The site considered here, on a resolvase from Bacillus, posed a problem of mixed chemistry. Its helices presented aliphatic and aromatic side chains alongside acidic and basic ones, so a binder had to cover nonpolar surface without stranding charged groups away from water. The starting point was a helical minibinder of 65 residues.

Target sequence: MKNYISIGKAANILGKTQQTLRNWDKEGVFIANRTPKGHRIYDLDKVVAFQKKSETHAKTETNDVFIYGRVSTKKQLESGNLDRQLQRLTTFAVEKEYRITGIYKGIASGLNENRKGFQTMLRDCKEKAPSVILIEYKDRLARFGFSYIESHLKDLGVNIYCIEHIEKNEEAELVEDLIAITTSFSAKIYGKRGGRKLENTIKSVLEKGEKDENNADL

Starting binder sequence: SPSYYNLSPGSERYILRIMERIFRIFVRSGVSAEDIREFFEIVAPLFDPEFAEELRRVYERVVRQ

This is the structural model for those sequences.
């Protein structure tokens, strides 16, 4: 026996808006049945089957992301800054179980911003339809007009996510590496017990910086 | 490709001051000059070559004192 439900109930089951279901019907992604008066109705069994298929496969497709990295100078590019930026974005995407379907790069050098990588990414958004663009900071995407770009992409169903919610940057990551090196070095030179006081003193300097310049105990 | 941190001039000065303080702590704690040199050689690849050379001059000054 077939059970038909309204678009509202179908949208609730699928965790989507009614507009999304209307768009899917128009695009052939998930086709609705119609009453004699033309109202959309949905076969409950087909909604449940589509939900299970989406949970198994389309999560990968709906989790499609672009990565965009940008450096300000050619010196920054040659120093490996862009590569490290892209590696951090890639690590975040993998940890969140995103599927990376595009990686885009930009150099904003001197008085002329080279935005070819950014422009290519925007064109590809229509074809590949990622759900998210991953960036480190808002200024990587645009110095000015970020809200306009964000609004335009949102109309295409594309969100921008800035990963620097964890407040990491080049300096902070360097300090973390220096702490790790200091820990390993102290253990190598003095053994675990003998090096712990030295290790703790150096960690304090690295974490607090010059703000603890008046610490006479050092 | 190079895999070192790219720091602003302000961050470079900040890190340079911190590293000098670390070298002085090593000296005051009795860490040998050979061991301080090994530490420098472990951290130097984290920095661009120009900054690493400036850092070398700082470590050599501190160790000689």
């Amino acid at each position: 026996m077939k059970n038909y439900i309204s678009i509202g109930k179908a949208a609730n089951i699928l965790g989507k808006t009614q507009q999304t279901l209307r768009n899917w019907d128009k695009e052939g992604v998930f086709i609705a049945n119609r009453t004699p008066k033309g109202h959309r109705i949905y076969d409950l069994d087909k909604v449940v089957a589509f939900q299970k298929k989406s949970e198994t496969h389309a999560k990968t497709e709906t989790n499609d992301v672009f990565i965009y990295g940008r450096v300000s100078t050619k010196k920054q590019l040659e120093s490996g800054n862009l590569d490290r930026q892209l590696q951090r974005l890639t690590t975040f995407a993998v940890e969140k179980e995103y599927r990376i379907t595009g990686i885009y790069k930009g150099i904003a050098s001197g008085l002329n911003e080279n935005r070819k990588g950014f422009q290519t990414m925007l064109r590809d958004c229509k074809e590949k339809a990622p759900s998210v663009i991953l960036i480190e900071y808002k200024d990587r995407l645009a110095r000015f007009g970020f809200s306009y770009i964000e609004s335009h992409l949102k109309d295409l169903g594309v969100n921008i996510y800035c990963i620097e919610h964890i407040e990491k940057n080049e300096e902070a990551e360097l300090v973390e590496d220096l702490i790790a090196i200091t820990t390993s070095f102290s253990a190598k030179i003095y053994g675990k017990r003998g090096g712990r006081k030295l290790e703790n003193t150096i960690k304090s300097v690295l974490e607090k910086g010059e703000k603890d310049e008046n610490n006479a105990d050092l | 490709s190079p895999s070192y941190y790219n720091l602003s001039p302000g961050s470079e000065r900040y890190i340079l001051r911190i590293m000098e303080r670390i070298f002085r702590i090593f000296v005051r704690s009795g860490v040998s000059a050979e061991d301080i040199r090994e530490f420098f050689e472990i951290v130097a690849p984290l920095f661009d070559p120009e900054f690493a050379e400036e850092l070398r001059r700082v470590y050599e000054r501190v160790v000689r004192q």

All structures were computational predictions, and all effects were calculated from their interfaces rather than measured. Each mutant was compared with the parent sequence, meaning the best design at that stage, and its replacements were kept only where stated. Throughout, the replaced residues belong to the binder and the residues they touched belong to the target.

## Positions 19 and 28

The first mutant changed Met19 to Ile and Arg28 to Trp, both in helix 1. Met19 had rested on target Leu178, and Arg28 had hydrogen-bonded to the backbone of Leu218. The change was predicted to hurt binding. No reliable binding arrangement emerged, and either the shorter reach of isoleucine or the loss of arginine's hydrogen bond could have been responsible.

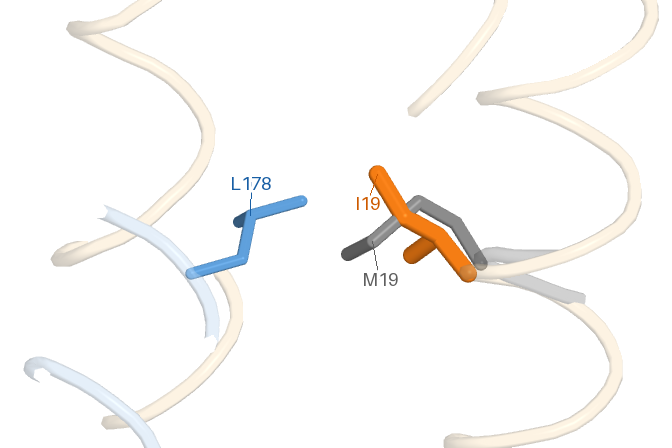
Met19 to Ile beside target Leu178, with the old side chain gray, the new one orange and the target blue. Throughout, dashed lines are the polar contacts of just the one model drawn; the text follows the consensus of the predictions, so the two can differ.

## Positions 3, 6, 25 and 48

This mutant combined Ser3 to Asn, Asn6 to Arg, Ile25 to Val and Asp48 to Ser. Ile25 had lain against target Thr201 and Asn6 had grazed Gln76 and Glu170, while the other two lacked steady partners. According to the structural model, binding was essentially unaffected. The binder shifted, Val25 touched both Thr201 and Ile202, and Arg6 only brushed Glu170. A smaller branched side chain apparently sufficed at position 25.

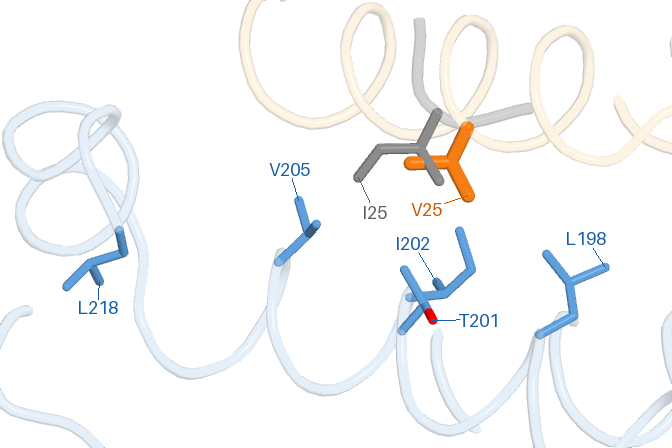
Ile25 to Val near target Thr201 and Ile202.

## Positions 2, 14, 46 and 47

The replacements were Pro2 to Gln, Tyr14 to Gly, Leu46 to Lys and Phe47 to Trp. Pro2 had no steady contact, Tyr14 had met target Glu171, Gly209 and Glu210, and Leu46 and Phe47 had shared Leu174. Relative to the parent sequence, the predicted interaction was weaker. The binder's placement became uncertain, perhaps because glycine destabilized helix 1 or because charge and extra bulk disturbed the packing around Leu174.

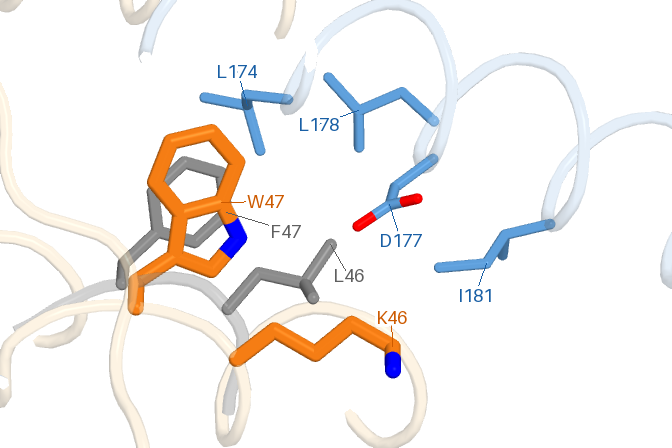
Leu46 to Lys and Phe47 to Trp near target Leu174 and Leu178.

## Positions 11, 35 and 39

Ser11 to Leu was paired with Asp35 to Ser and Phe39 to Glu. Ser11 had hydrogen-bonded to target Glu171. In helix 2, Asp35 had touched Phe185 and Ile189, and Phe39 had covered Ile181 and Phe185. These changes hurt predicted binding severely, leaving no dependable model of the complex. Placing a carboxylate against nonpolar surface was a plausible cause, although Leu11 also gave up a hydrogen bond.

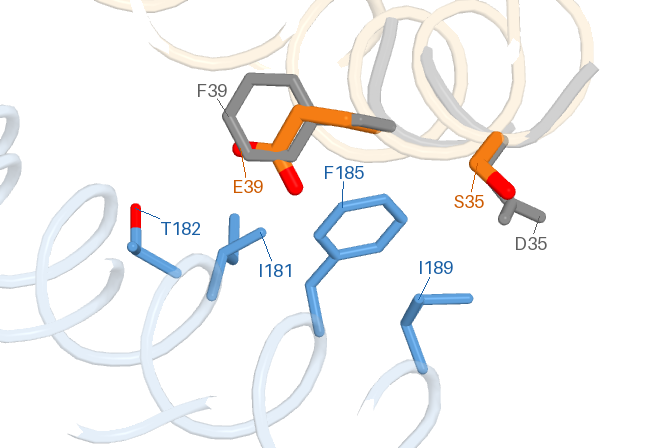
Phe39 to Glu and Asp35 to Ser facing target Ile181, Phe185 and Ile189.

## Positions 30 and 46

Here the replacements were Gly30 to Leu, in the loop after helix 1, and Leu46 to Gln, in helix 2. Gly30 had skimmed target Tyr190, and Leu46 had contacted Leu174. In the model, the pair decreased binding. The new contacts could not be resolved, but glutamine may have been too polar for Leu174, or the loop may have needed glycine's flexibility.

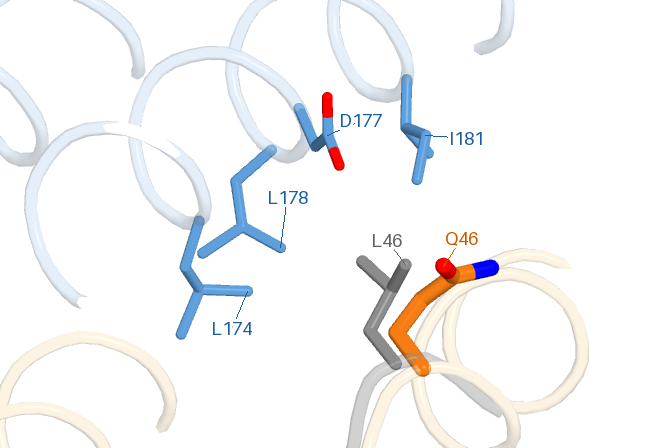
Leu46 to Gln near target Leu174, Leu178 and Ile181.

## Positions 25, 26 and 47

This mutant carried Ile25 to Val, Phe26 to Leu and Phe47 to Val. Ile25 had touched target Thr201, Phe26 had spanned Phe185, Leu198 and Ile202, and Phe47 had leaned on Leu174. The computed interaction was weaker than that of the parent sequence, with no well-defined binding mode. Since Val25 had been tolerated earlier, the loss of one or both aromatic rings was the likelier cause.

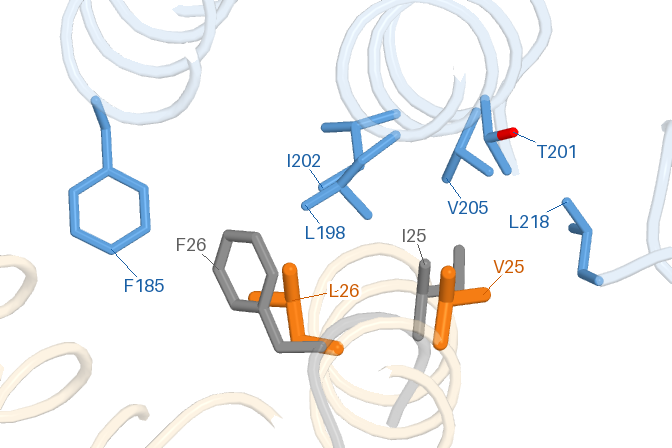
Ile25 to Val and Phe26 to Leu among target Phe185, Leu198, Thr201 and Ile202.

## Positions 5, 18 and 47

The replacements were Tyr5 to Thr, Ile18 to Phe and Phe47 to Tyr. From the N-terminal loop, Tyr5 had stretched across target Glu170, Glu173 and Leu174 and hydrogen-bonded to Asp177. Ile18 had met Val205 and Leu206, and Phe47 had met Leu174. The combination was predicted to hurt binding, and the binder could not be placed reliably. Threonine was probably too short to substitute for tyrosine, though crowding at 18 or 47 was also possible.

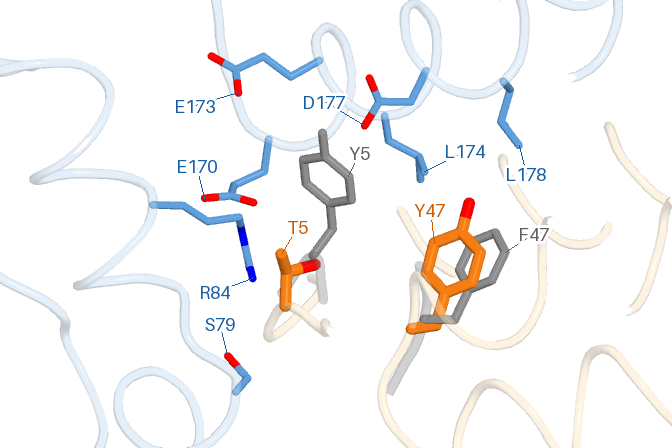
Tyr5 to Thr and Phe47 to Tyr near target Glu173, Leu174 and Asp177.

## Positions 4 and 7

Both replacements, Tyr4 to Gln and Leu7 to Tyr, lay in the N-terminal loop. Tyr4 had no consistent partner, whereas Leu7 had sat against target Glu170 and Leu174. According to the structural model, binding decreased. Without a trustworthy arrangement the cause remained uncertain, but a phenol ring may have fitted poorly where leucine had been.

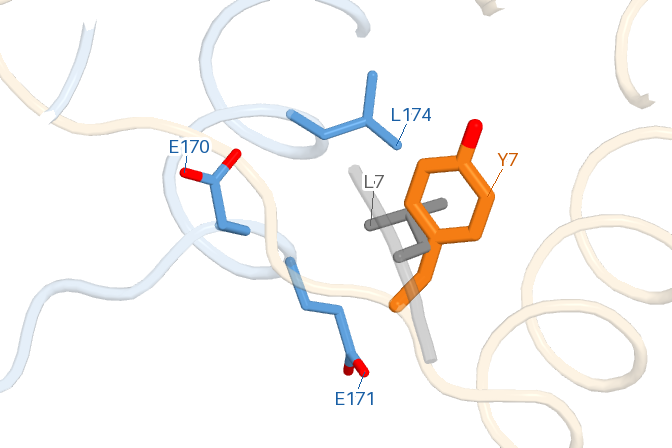
Leu7 to Tyr beside target Glu170, Glu171 and Leu174.

## Positions 14 and 15

Two neighbors in helix 1 changed, Tyr14 to Arg and Ile15 to Met. Tyr14 had contacted target Glu171, Gly209 and Glu210, and Ile15 had contacted Leu174. Relative to the parent sequence, the predicted interaction was stronger, and both replacements were carried forward. As the binder repositioned, Arg14 formed a salt bridge with Glu171, Met15 reached Leu178, and the backbone of binder Asn6 hydrogen-bonded to Glu170. Charge complementarity and methionine's longer reach could both have contributed.

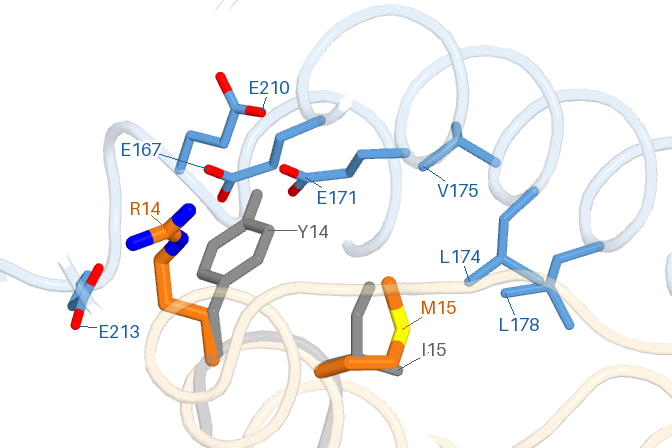
Tyr14 to Arg and Ile15 to Met near target Glu171, Leu174 and Leu178.

## Positions 22 and 39

This mutant changed Ile22 to Val and Phe39 to Val. Ile22 had nestled against target Ile202 and Leu206, and Phe39 against Ile181 and Phe185. The change hurt predicted binding greatly, and no credible complex was obtained. Both replacements removed nonpolar volume, but the much greater loss at position 39 suggested that hydrophobicity without size was insufficient there.

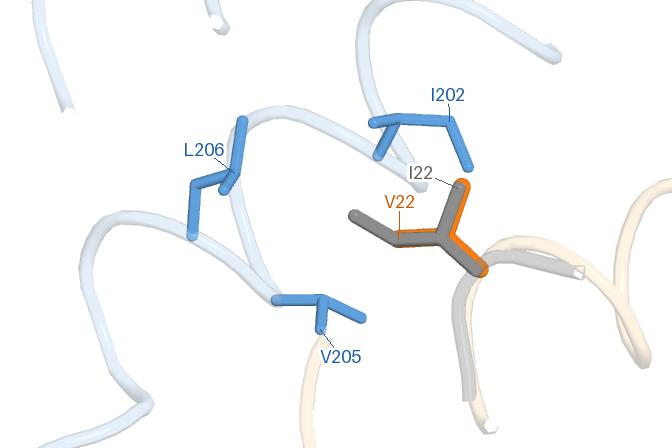
Ile22 to Val facing target Ile202, Val205 and Leu206.

## Positions 4, 14, 46 and 49

The replacements were Tyr4 to Arg, Arg14 to Glu, Leu46 to Glu and Pro49 to Arg. Tyr4 had by now acquired a hydrogen bond to target Asn81, Arg14 had paired with Glu171, and Leu46 had touched Leu174 and Leu178; Pro49 lacked a steady contact. Modelled binding decreased sharply, and the binder's position was ill defined. Glu14 presumably repelled Glu171, while Glu46 would have brought charge onto the leucines and close to Asp177.

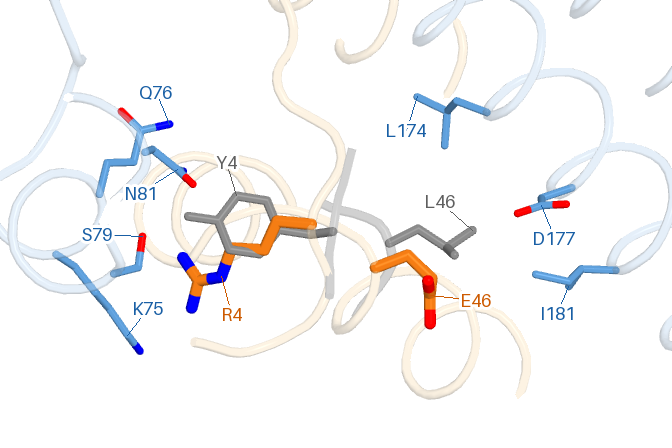
Tyr4 to Arg and Leu46 to Glu near target Asn81, Leu174 and Asp177.

## Positions 3, 18, 35 and 42

This mutant combined Ser3 to Asn, Ile18 to Thr, Asp35 to Gln and Ile42 to Leu. Ser3 had no steady partner, Ile18 had touched target Leu206 and Gly209, Asp35 had touched Phe185 and Ile189, and Ile42 had touched Ile181. The computed interaction grew stronger, and the mutant became the parent sequence. Thr18 met Val205 and Leu206, Gln35 retained Ile189 and Leu42 retained Ile181, while binder Val31 lost Tyr190. These contacts did not explain the gain, although removing a charge beside nonpolar residues may have helped.

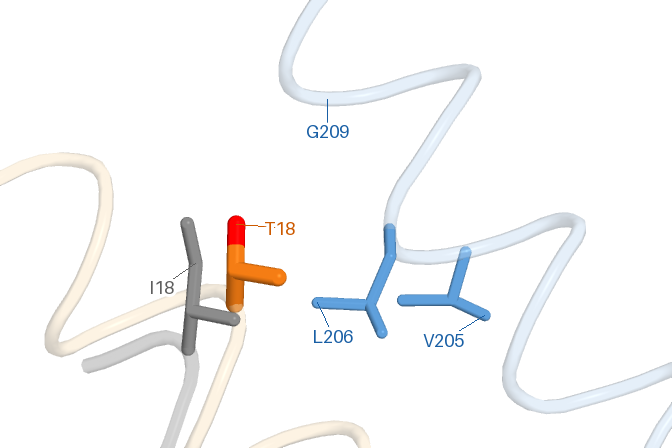
Ile18 to Thr near target Val205, Leu206 and Gly209.

## Positions 11, 22, 26 and 29

Helix 1 received Ser11 to Gln, Ile22 to Val, Phe26 to Leu and Ser29 to Glu. Ser11 had hydrogen-bonded to target Glu171, Ile22 had met Ile202 and Leu206, Phe26 had met Phe185, Leu198 and Ile202, and Ser29 had grazed Tyr190 and Leu198. The changes were predicted to help binding and were all kept.

Gln11 lay against Glu171, Val22 preserved its predecessor's contacts, and Leu26 gave up only Phe185. Glu29 rested on Leu198 and hydrogen-bonded through its backbone to Tyr190, possibly securing the end of the helix. The tolerance of Val22 and Leu26 here cast suspicion on Val39 and Val47 in the earlier mutants that had contained them.

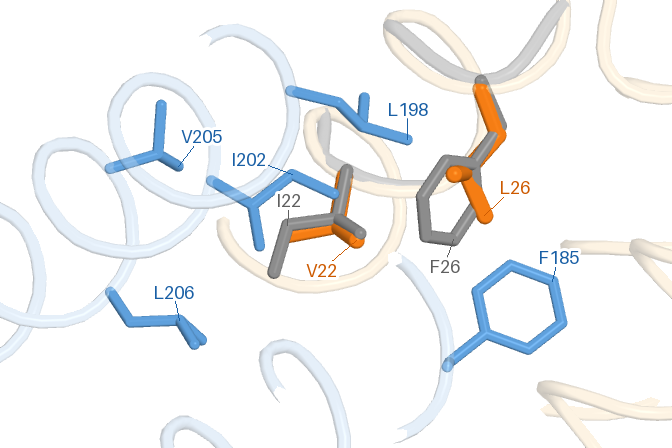
Phe26 to Leu and Ile22 to Val near target Phe185, Leu198, Ile202 and Leu206.

## Positions 14, 18, 26 and 31

The replacements were Arg14 to His, Thr18 to Ile, Leu26 to Met and Val31 to Leu. Arg14 had engaged target Glu171 and Glu213, Thr18 had touched Val205 and Leu206, Leu26 had touched Leu198 and Ile202, and Val31 had touched Phe185. According to the structural model, binding was about the same. The binder shifted, losing the salt bridge and the hydrogen bond from its Glu29. His14 and Ile18 reached Gly209, Met26 exchanged Leu198 for Phe185, and Leu31 added Ile189, Tyr190 and Leu198. Broader packing may have offset the polar losses.

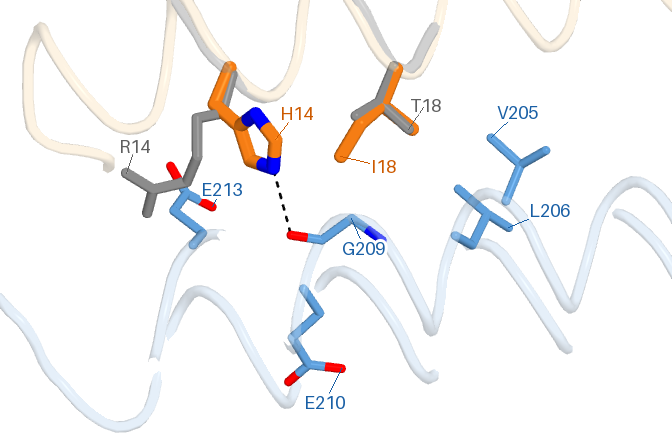
Arg14 to His and Thr18 to Ile near target Val205, Leu206, Gly209 and Glu213.

## Positions 7 and 15

This mutant changed Leu7 to Pro and Met15 to Ile. Leu7 had contacted target Glu171 and Leu174, and Met15 had bridged Leu174 and Leu178. Relative to the parent sequence, the predicted interaction was weaker. Pro7 made no steady contact, and Ile15 kept only Leu174. In the shifted binder, Tyr5 gained a hydrogen bond to the backbone of target Glu173, but Asn6 and Glu29 lost theirs and Phe47 left target Leu178. Thinner coverage of the two target leucines was a likely cause.

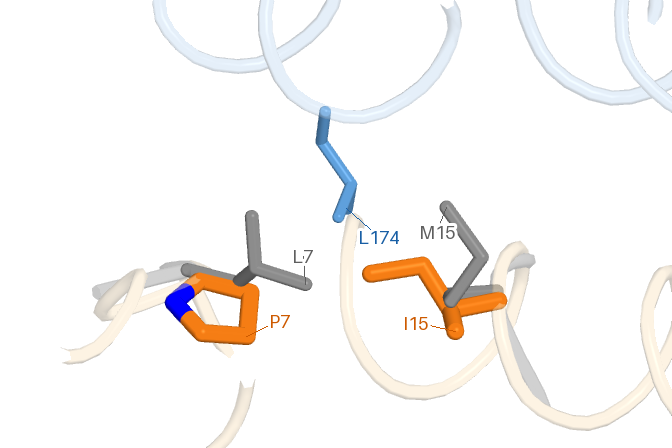
Met15 to Ile and Leu7 to Pro around target Leu174.

## Positions 17 and 28

Two helix 1 replacements were combined, Arg17 to Leu and Arg28 to Met. Arg17 had no steady partner, and Arg28 by now only brushed target Thr201. The change was neutral for predicted binding. Neither new side chain engaged the target consistently, suggesting that both positions lay outside the working interface.

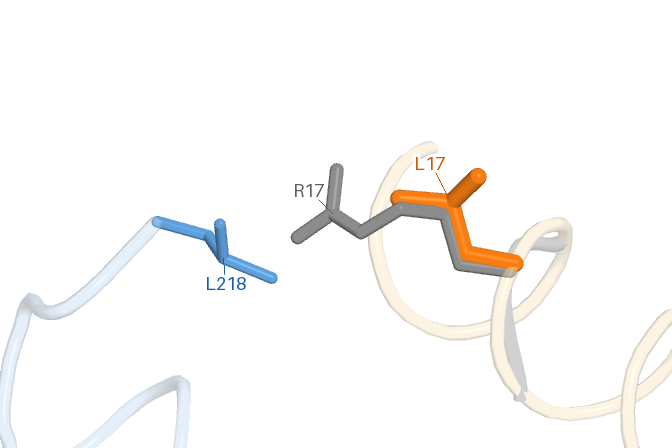
Arg17 to Leu, shown with target Leu218.

## Positions 5, 17, 28 and 39

The replacements were Tyr5 to Phe, Arg17 to Gln, Arg28 to Trp and Phe39 to Ala. Tyr5 had covered target Glu170, Glu173 and Leu174 and hydrogen-bonded to Asp177, Phe39 had covered Ile181 and Phe185, and the arginines had made little or no contact. In the model, binding decreased drastically, and no reliable arrangement remained. Phe5 lacked the hydroxyl for Asp177, and Ala39 probably left a cavity. Every mutant lacking Phe39 had suffered a large predicted loss, although it was never replaced alone.

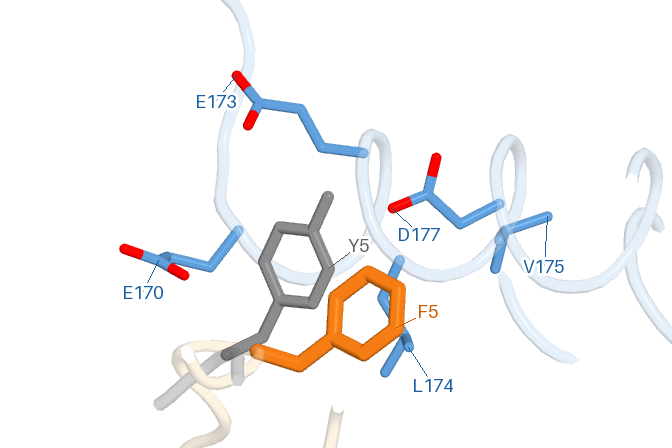
Tyr5 to Phe near target Glu170, Glu173, Leu174 and Asp177.

## Positions 6, 25 and 29

This mutant carried Asn6 to Arg, Ile25 to Val and Glu29 to Phe. The backbones of Asn6 and Glu29 had hydrogen-bonded to target Glu170 and Tyr190, respectively; Glu29 had also touched Leu198, and Ile25 had touched Thr201. The predicted interaction was stronger than that of the parent sequence, and all three were retained. Both hydrogen bonds survived, Val25 added Ile202, Phe29 spread across Lys197, Leu198 and Thr201, and binder Val31 regained Tyr190. Because Arg6 and Val25 had appeared in an earlier neutral mutant, the new ring was the likeliest contributor, though it was not isolated.

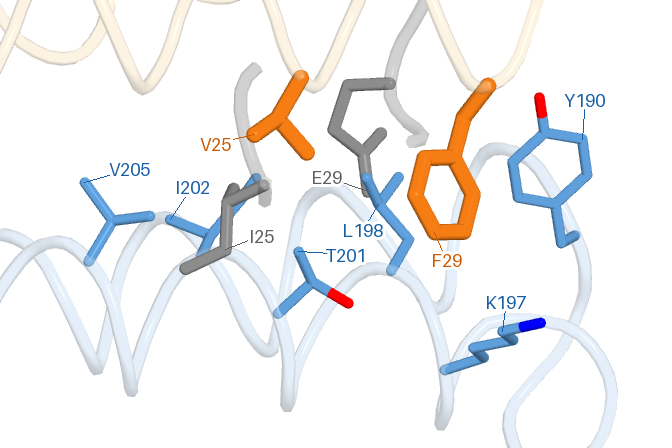
Glu29 to Phe and Ile25 to Val near target Tyr190, Lys197, Leu198, Thr201 and Ile202.

## Requirements of the site

That last mutant was the best design overall, with a confidently modelled interface and far better predicted binding than the starting binder.

Final binder sequence: SPNYYRLSPGQERRMLRTMERVFRVLVRFGVSAEQIREFFELVAPLFDPEFAEELRRVYERVVRQ

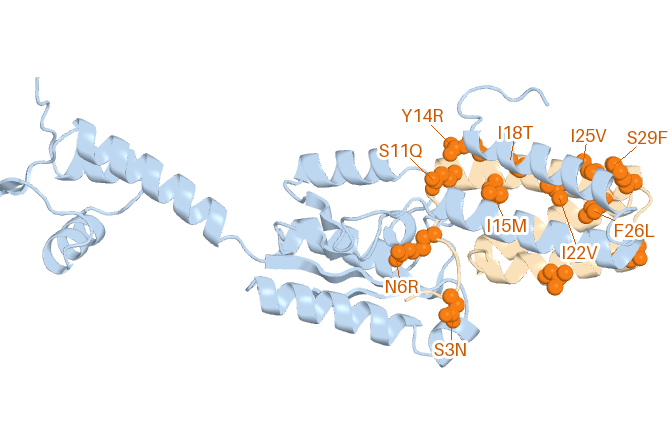
The final complex, with the target pale blue, the binder pale orange and side chains differing from the start as orange spheres.

The predictions favored a hydrophobic core with polar partners at its acidic end. Binder Phe39 supplied a large ring for target Ile181 and Phe185, while binder Leu7, Met15, Met19, Leu42, Val43, Leu46 and Phe47 together covered target Leu174, Leu178 and Ile181. Along target Leu198 to Leu206, compact side chains sufficed at binder positions 18, 22, 25 and 26, with an aromatic ring at 29. At the acidic end, the favored binder residues were Tyr5 for target Asp177, and Gln11 and Arg14 for target Glu171.

Because replacements were always made in groups, the cautions were inferences. The predictions disfavored small or charged residues at binder position 39, polar or charged ones at 46, an acid at 14, and departures from Tyr5, Leu7 or Phe47.